Biochemist: The binder covers a patch of helix and loop on a barstar (barnase inhibitor) domain-containing protein, where acidic and basic side chains lie among nonpolar ones.

The target is: MSEREYFACVGRRPGTFVGTASSFHQLTAFLTGYDQHAMRHGGQGLTGWHEWLIARRGRDCNHAWPGQVLHIALPEGWNNIADLPPEDEKHGIKILFQLLDEFAAEREESPGAQNSDGCSSFRGTTLIKP

The starting minibinder, 76 residues long, is: PSKEEKIEILISKLVNLAKQAGLSEDEVEYFEARVRRAKKTGSEEDIEKVRKMIRNYKNKKDMLKVLEEFEKLIQQ

Predicted structure:
Amino acid sequence: MSEREYFACVGRRPGTFVGTASSFHQLTAFLTGYDQHAMRHGGQGLTGWHEWLIARRGRDCNHAWPGQVLHIALPEGWNNIADLPPEDEKHGIKILFQLLDEFAAEREESPGAQNSDGCSSFRGTTLIKP
Amino acid sequence: PSKEEKIEILISKLVNLAKQAGLSEDEVEYFEARVRRAKKTGSEEDIEKVRKMIRNYKNKKDMLKVLEEFEKLIQQ
């Protein structure tokens, strides 16, 4: 199963992965754990994701990647990432998985794991490739 | 054109400007829903939420001008 297929699977059935009352905050915690596990075992995880989000927004702020996603999804602002209003949370989750799908697709088109010596328009610096 | 027709023209302008700012279909749909909520309620709170959204877009200057016209019509 590709990384892109995995993210799509999580987005379709978030309760299978994080429990019945799947929240934006729980899903970002799950994805952080996924990335931590990948880093310990030489996987790609979310390598380049934070930088990709900044490039997609066209500007940076001092937020970690969950806040970057919410700036795209809820440009009017939010108060508490762990306690979003239900409509905002549903929209935030929708945008999260849309962005993950875009990121994964672009990463597959310009695979950072391949030593092509080619460029990656947005890939971060990785230990195995630039 | 009637007041309602003028309002719909301004909403269409805002939606088109949001698309020109590079928003995805889902982001544009969310933006339009917030604009239409402001139309329905006429509340300063809902208009301010739309204004905050626009301030994050790269074509905010043009969009804020259109929002100002929209605000004047819905508050008549």

How do they meet?

Structural biologist: Mainly through the binder's second and third helices, which face a target loop carrying Pro75 and Glu76 and a target helix carrying Asp88, His91 and Lys94. Every structure here, and every gain, loss or tie, is computed rather than measured.

Biochemist: What would you expect from histidine in place of the binder's Tyr30?

Structural biologist: Tyr30, on the second helix, rests against the target's Leu74, Glu76 and His91 and hydrogen-bonds to Glu76 and Asp88. Expect roughly unchanged binding. Histidine keeps the Glu76 bond and the packing with Glu76 and His91, which apparently suffices. The starting design remains the incumbent, the best so far, on which each new design is built.

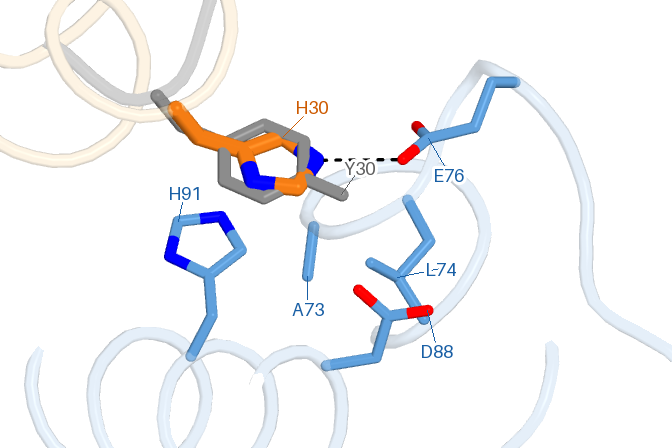
Histidine (orange) in place of Tyr30 (gray), with target residues including Glu76, Asp88 and His91 in blue. Only one of the repeated predictions is pictured each time, with dashes for its possible hydrogen bonds; a bond that most other predictions lack is treated as absent in the text.

Biochemist: Give me the expected outcome for isoleucine in place of Lys52.

Structural biologist: This third-helix lysine leans on the target's Glu76. The prediction is comparable to the incumbent, so lysine stays. Isoleucine makes the same contact, suggesting that the charge matters little here.

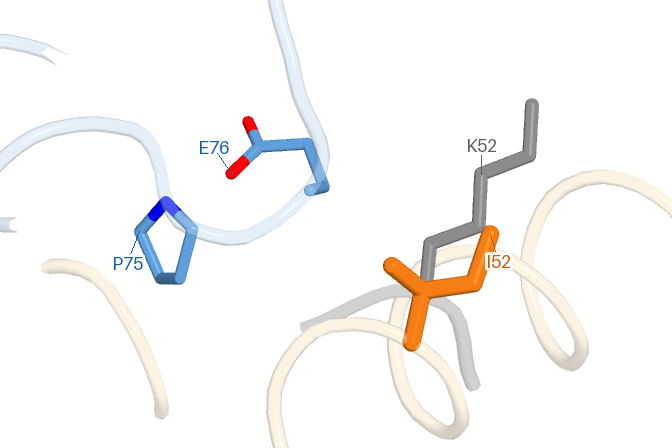
Isoleucine in place of Lys52, beside the target's Pro75 and Glu76.

Biochemist: True or false: histidine in place of Tyr30, leucine in place of Lys49 and glycine in place of Lys52 together boost affinity.

Structural biologist: All three original residues reach the target's Glu76, Lys49 only just. False; predicted affinity goes down, and no reliable bound arrangement emerges. Glycine removes a packing side chain and may loosen the helix, but the leucine could also be responsible.

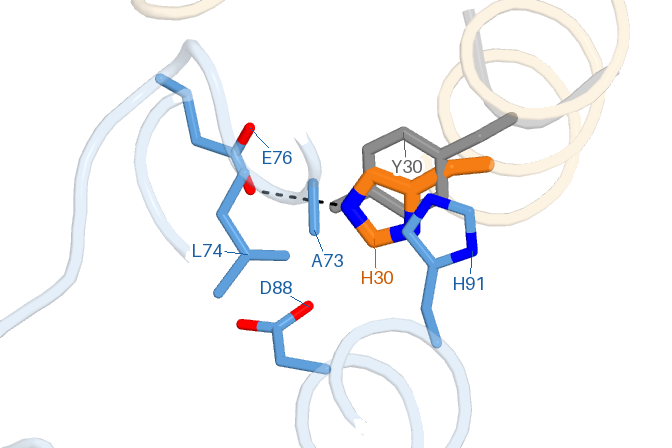
Histidine in place of Tyr30, with the target's Leu74, Glu76, Asp88 and His91.

Biochemist: What would you expect from methionine in place of Lys52, aspartate in place of Asn56 and valine in place of Tyr57?

Structural biologist: Lys52 touches the target's Glu76, and the other two sit against its Pro75. Asn56 also hydrogen-bonds to that proline's backbone and to the target's Arg59. Expect weaker binding, most likely. The binder's placement becomes uncertain, perhaps through a poorer fit around Pro75, though no single replacement can be blamed.

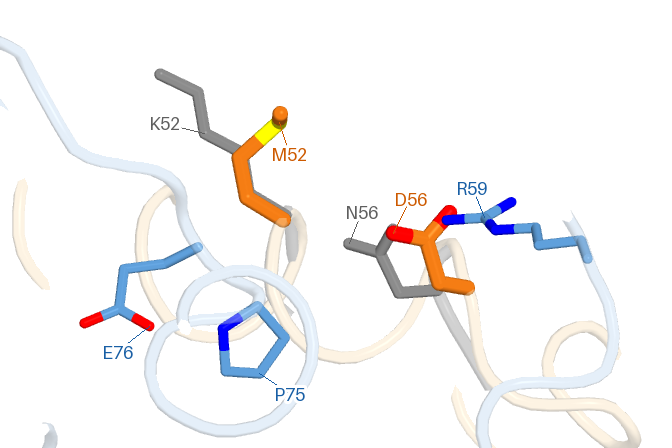
Aspartate in place of Asn56 and methionine in place of Lys52, overlaid on the earlier pose near the target's Arg59, Pro75 and Glu76.

Biochemist: How does a design compare with phenylalanine in place of Tyr30, tyrosine in place of Arg34 and valine in place of Lys52?

Structural biologist: Tyr30 hydrogen-bonds to the target's Glu76 and Asp88, Arg34 forms salt bridges with both, and Lys52 lies against Glu76. Predicted binding is impaired, with no dependable pose. Removing both a hydroxyl and a positive charge may leave those acids poorly partnered, but the effects cannot be separated.

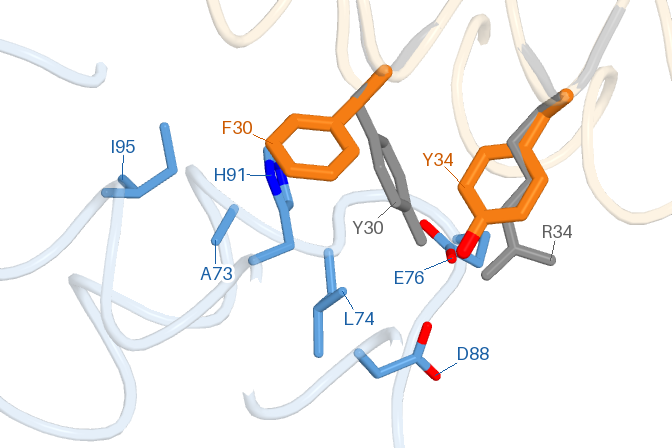
Phenylalanine in place of Tyr30 and tyrosine in place of Arg34, overlaid on the earlier pose near the target's Glu76, Asp88 and His91.

Biochemist: True or false: arginine in place of Tyr30 boosts affinity.

Structural biologist: The tyrosine ring lies against the target's Leu74 and His91, beside the two acids. False; computed affinity drops, and the binder finds no convincing position. A flexible cation probably cannot substitute for a ring here, even with acids nearby.

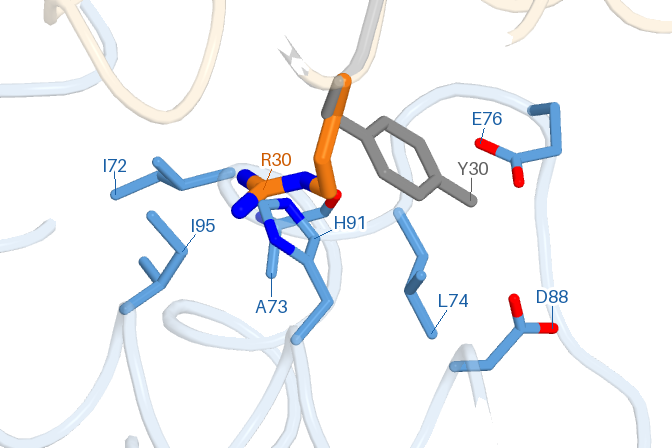
Arginine in place of Tyr30, overlaid on the earlier pose among the target's Leu74, Glu76, Asp88 and His91.

Biochemist: What would you expect from lysine in place of the binder's Gln75?

Structural biologist: Gln75, on the fourth helix, has no lasting contact with the target. Expect about the same binding. Lysine finds no partner either and is not kept.

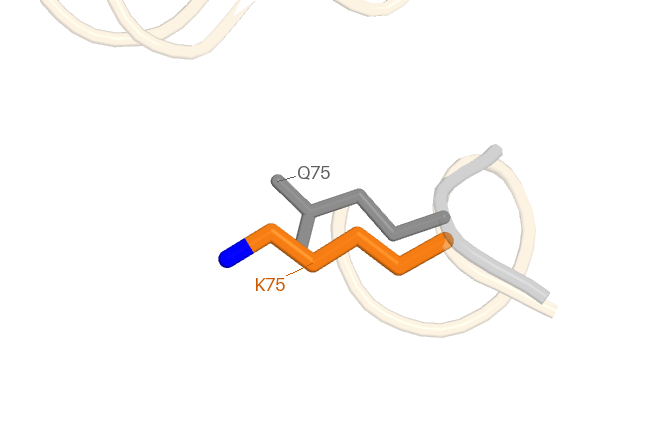
Lysine in place of Gln75, with the old binder overlaid on the new pose and no target residue near enough to draw.

Biochemist: Give me the outlook for methionine in place of Glu27.

Structural biologist: Glu27, on the second helix, forms a salt bridge with the target's Arg56 and touches its Ile72. Predicted binding is poorer than the incumbent's, and the pose is unresolved. Methionine cannot pair charges with the arginine, which may explain the loss.

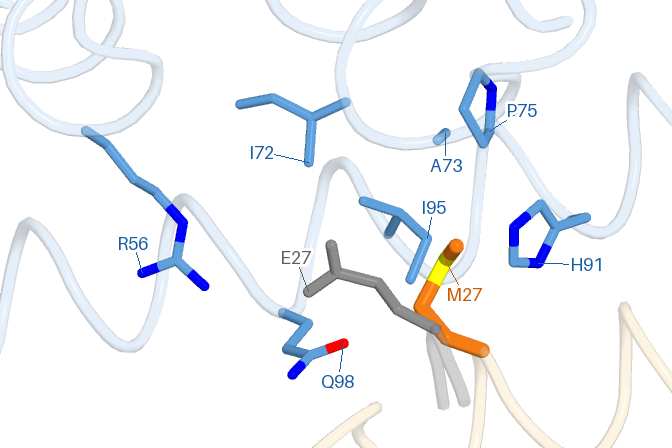
Methionine in place of Glu27, with target residues including Arg56 and Ile72.

Biochemist: True or false: leucine in place of Asp26 boosts affinity.

Structural biologist: Asp26, early in the second helix, lies against the target's Lys94 and forms a salt bridge with it. True, predicted affinity goes up by a large margin, making this the incumbent. Leucine nestles against the target's Lys94, Ile95 and Gln98. Covering their nonpolar portions is probably worth more than an ion pair that competes with water.

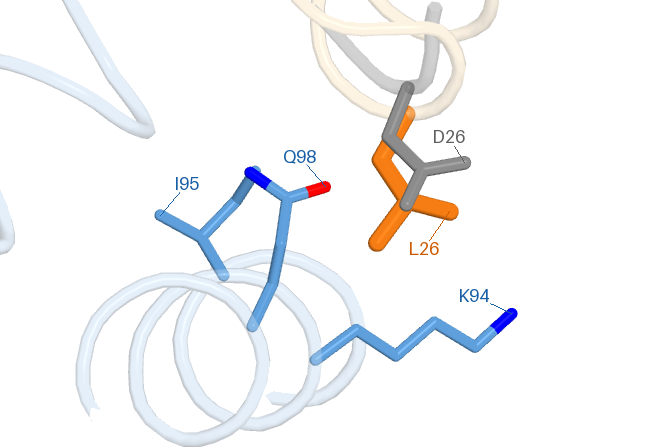
Leucine in place of Asp26, with the target's Lys94, Ile95 and Gln98.

Biochemist: With Leu26 present, what would you expect from histidine in place of Tyr30?

Structural biologist: Tyrosine still contacts the target's Leu74, Glu76, Asp88 and His91. Expect stronger binding, probably, and histidine is carried forward. It hydrogen-bonds to Glu76 and touches Glu76 and His91, just as when it made no difference, so these contacts don't explain the gain. The smaller ring may fit better once Leu26 is there.

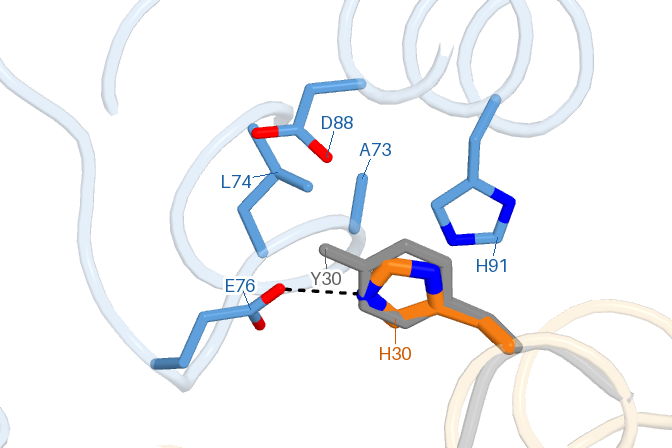
Histidine in place of Tyr30, with the old binder overlaid on the new pose near the target's Glu76, Asp88 and His91.

Biochemist: How does arginine in place of the binder's Asn56 compare with the incumbent?

Structural biologist: Asn56, ending the third helix, hydrogen-bonds to the target's Arg59 and the backbone of Pro75. Predicted binding is impaired. Arginine still touches Pro75 but comes close to the target's Arg57 and Arg59, so repulsion is a plausible cause in this pose.

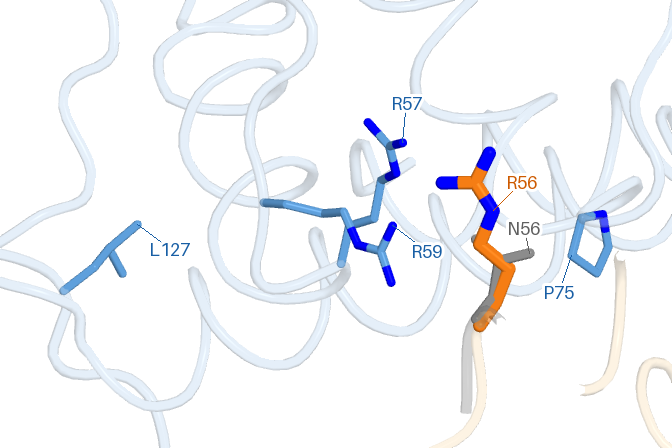
Arginine in place of Asn56, with the target's Arg57, Arg59 and Pro75.

Biochemist: True or false: asparagine in place of Gln75 boosts affinity.

Structural biologist: That binder glutamine still has no steady partner on the target. False; modelled affinity stays level. The shorter amide has none either, and the incumbent stands.

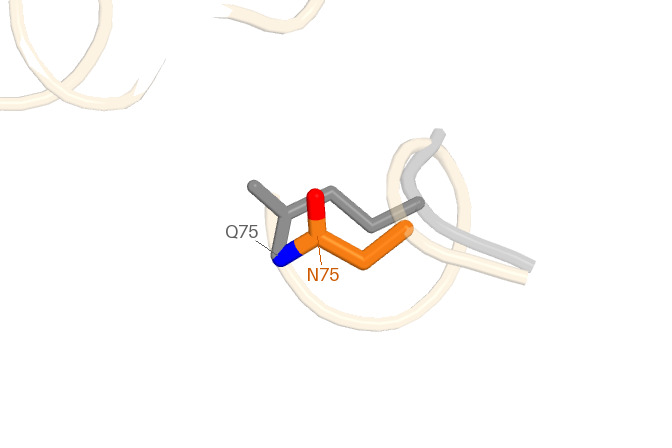
Asparagine in place of Gln75, with no target residue close enough to show.

Biochemist: What would you expect from arginine in place of Lys49?

Structural biologist: In the incumbent, this third-helix lysine rests on the target's Glu76. Expect weaker binding. Arginine only grazes Glu76, and the binder's His30 stops packing against it too. The bulkier group seems to fit poorly in this arrangement.

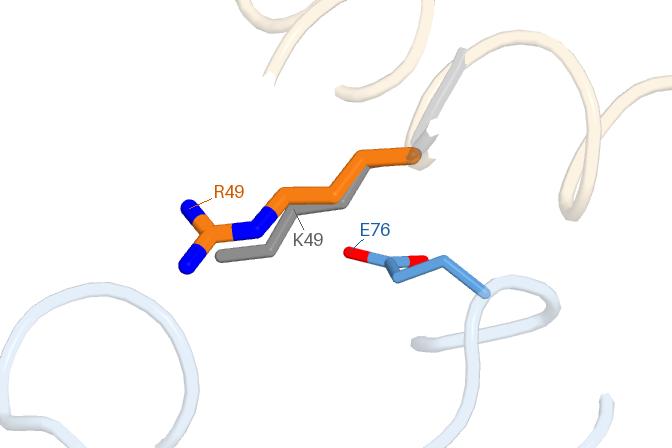
Arginine in place of Lys49, near the target's Glu76.

Biochemist: Give me the expected result for valine in place of the binder's Ile74.

Structural biologist: Ile74 sits on the fourth helix, without consistent target contact. The prediction is comparable, so isoleucine stays. Valine also remains off the interface, presumably why trimming a carbon matters little.

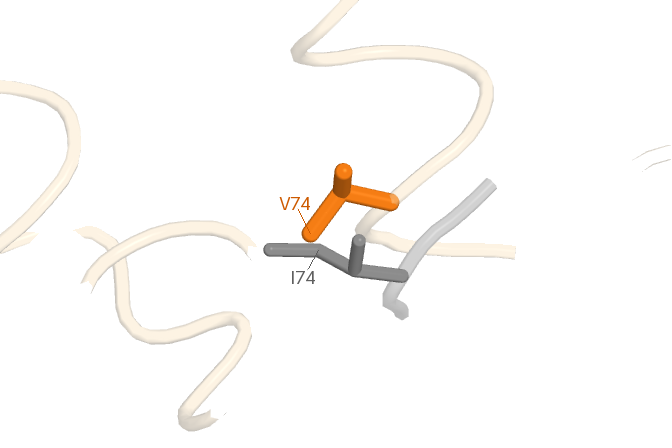
Valine in place of Ile74, with no target residue within drawing range.

Biochemist: True or false: lysine in place of Arg34 boosts affinity.

Structural biologist: Arg34 reaches from the second helix to pair with the target's Glu76 and Asp88. False; predicted affinity holds level, and arginine is retained. Lysine makes both salt bridges, so charge appears to count more than shape.

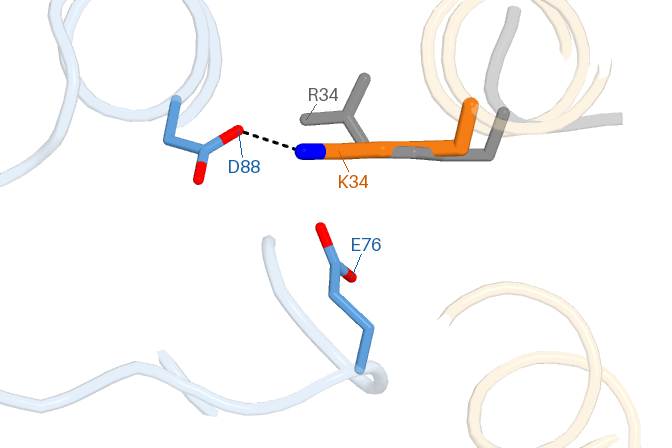
Lysine in place of Arg34, with the target's Glu76 and Asp88.

Biochemist: What would you expect from leucine in place of Val35, arginine in place of Lys49 and arginine in place of Asn56 together?

Structural biologist: Val35, on the second helix, has no regular target contact; Lys49 touches the target's Glu76, and Asn56 its Arg59 and Pro75. Expect stronger binding, and all three replacements enter the incumbent.

The binder shifts. Its Arg49 forms a salt bridge with the target's Asp88 and hydrogen-bonds to the backbone of Gly77, while its Arg56 lies along Pro75 and Glu76, pairing with that acid. The binder's Glu29, His30 and Ala33 gain contacts with the target's Lys94, Asp88 and Glu87, respectively, while Ser24 releases the target's Gln98 and His30 leaves Glu76. Each arginine is unfavorable alone, so the shift probably gives them suitable partners. The leucine's contribution is unclear.

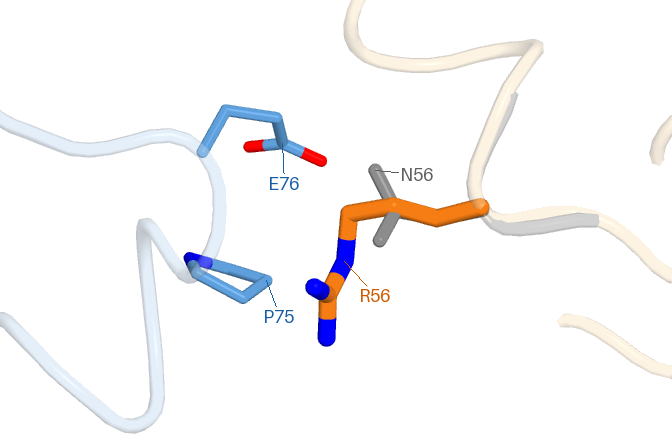
Arginine in place of Asn56, with the old binder overlaid on the new pose beside the target's Pro75 and Glu76.

Biochemist: How does phenylalanine in place of the binder's Arg56 compare?

Structural biologist: That arginine covers the target's Pro75 and pairs with Glu76. Predicted binding is greatly impaired. Phenylalanine rests on the target's Arg59 and Pro75, and the binder moves, losing the contacts just gained by Glu29, His30 and Ala33, although His30 and Arg34 bond with the target's Glu76 again. Packing alone apparently cannot replace the salt bridge.

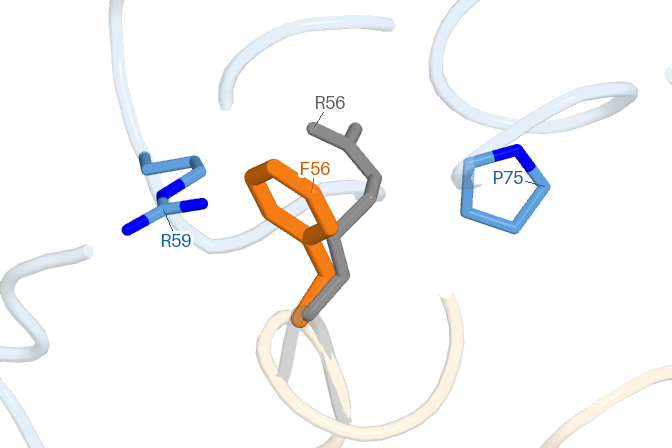
Phenylalanine in place of Arg56, with the old binder overlaid on the new pose near the target's Arg59 and Pro75.

Biochemist: True or false: glutamate in place of Leu26 boosts affinity.

Structural biologist: Leu26 now sits against the target's Lys94 and Ile95. False; predicted affinity falls sharply, leaving no trustworthy pose. As with the original aspartate, an acid seems less suited than leucine to this partly nonpolar spot.

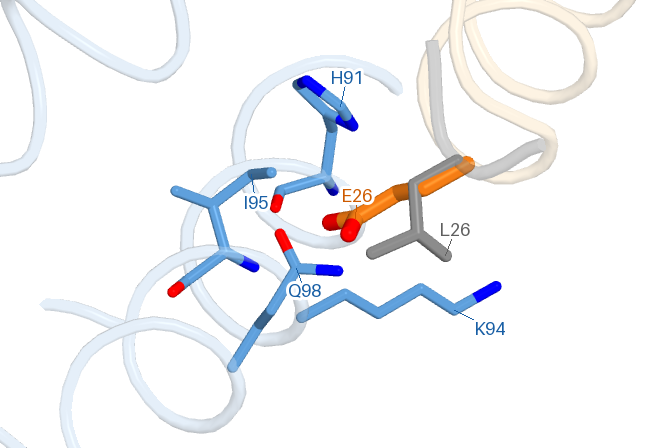
Glutamate in place of Leu26, overlaid on the earlier pose near the target's Lys94, Ile95 and Gln98.

Biochemist: What would you expect from asparagine in place of the binder's Arg56?

Structural biologist: This restores the starting residue where arginine engages the target's Pro75 and Glu76. Expect much weaker binding. Asparagine recovers its hydrogen bonds to the target's Arg59 and Pro75 backbone, and the pose shifts, restoring older bonds from the binder's Ser24, His30 and Arg34 but losing the newer contacts of Glu29, His30 and Ala33. This isolates Arg56 as important alongside Leu35 and Arg49, probably because it holds the newer pose.

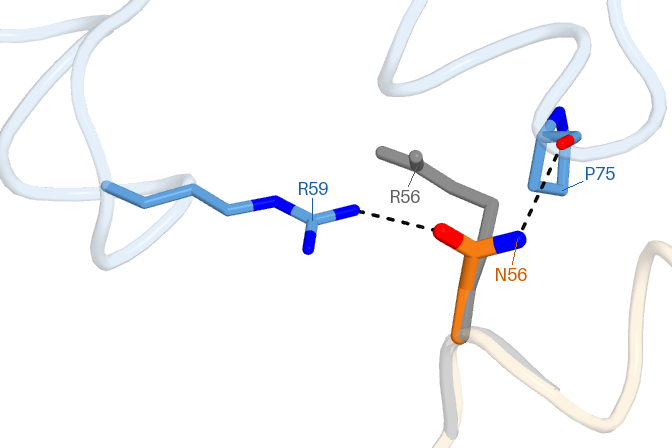
Asparagine in place of Arg56, with the old binder overlaid on the new pose near the target's Arg59 and Pro75.

Biochemist: Which design is best overall?

Structural biologist: The one carrying Leu26, His30, Leu35, Arg49 and Arg56, predicted to bind far better than the start, with a confidently modelled interface.

Its sequence is: PSKEEKIEILISKLVNLAKQAGLSELEVEHFEARLRRAKKTGSEEDIERVRKMIRRYKNKKDMLKVLEEFEKLIQQ

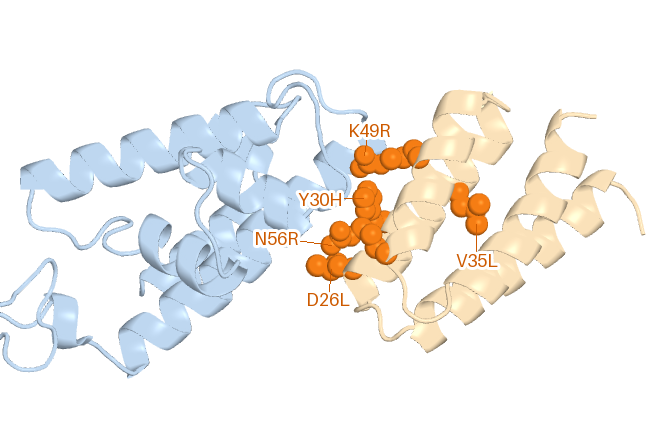
The whole final complex, with the target pale blue, the binder pale orange and side chains that differ from the start as orange spheres.

Biochemist: So what does this target want from a binder?

Structural biologist: On the binder's second helix, the predictions favor a nonpolar leucine at 26 against the target's Lys94 and Ile95, and a hydrogen-bonding ring at 30 beside its His91, preferably histidine once Leu26 is present. They favor keeping glutamate at 27 and a positive charge at 34. On the third helix, they favor arginines at 49 and 56, facing the target's Asp88 and Glu76, when introduced together with Leu35. The binder's Glu29, Ala33, Arg37 and Met53 also line the interface but are never varied, and Lys52 tolerates isoleucine in the starting design.

The predictions argue against an acid at binder position 26, arginine at 30, adding either third-helix arginine alone, and giving up the charge at 56 once the pair is installed. The fourth-helix replacements offer no predicted gain.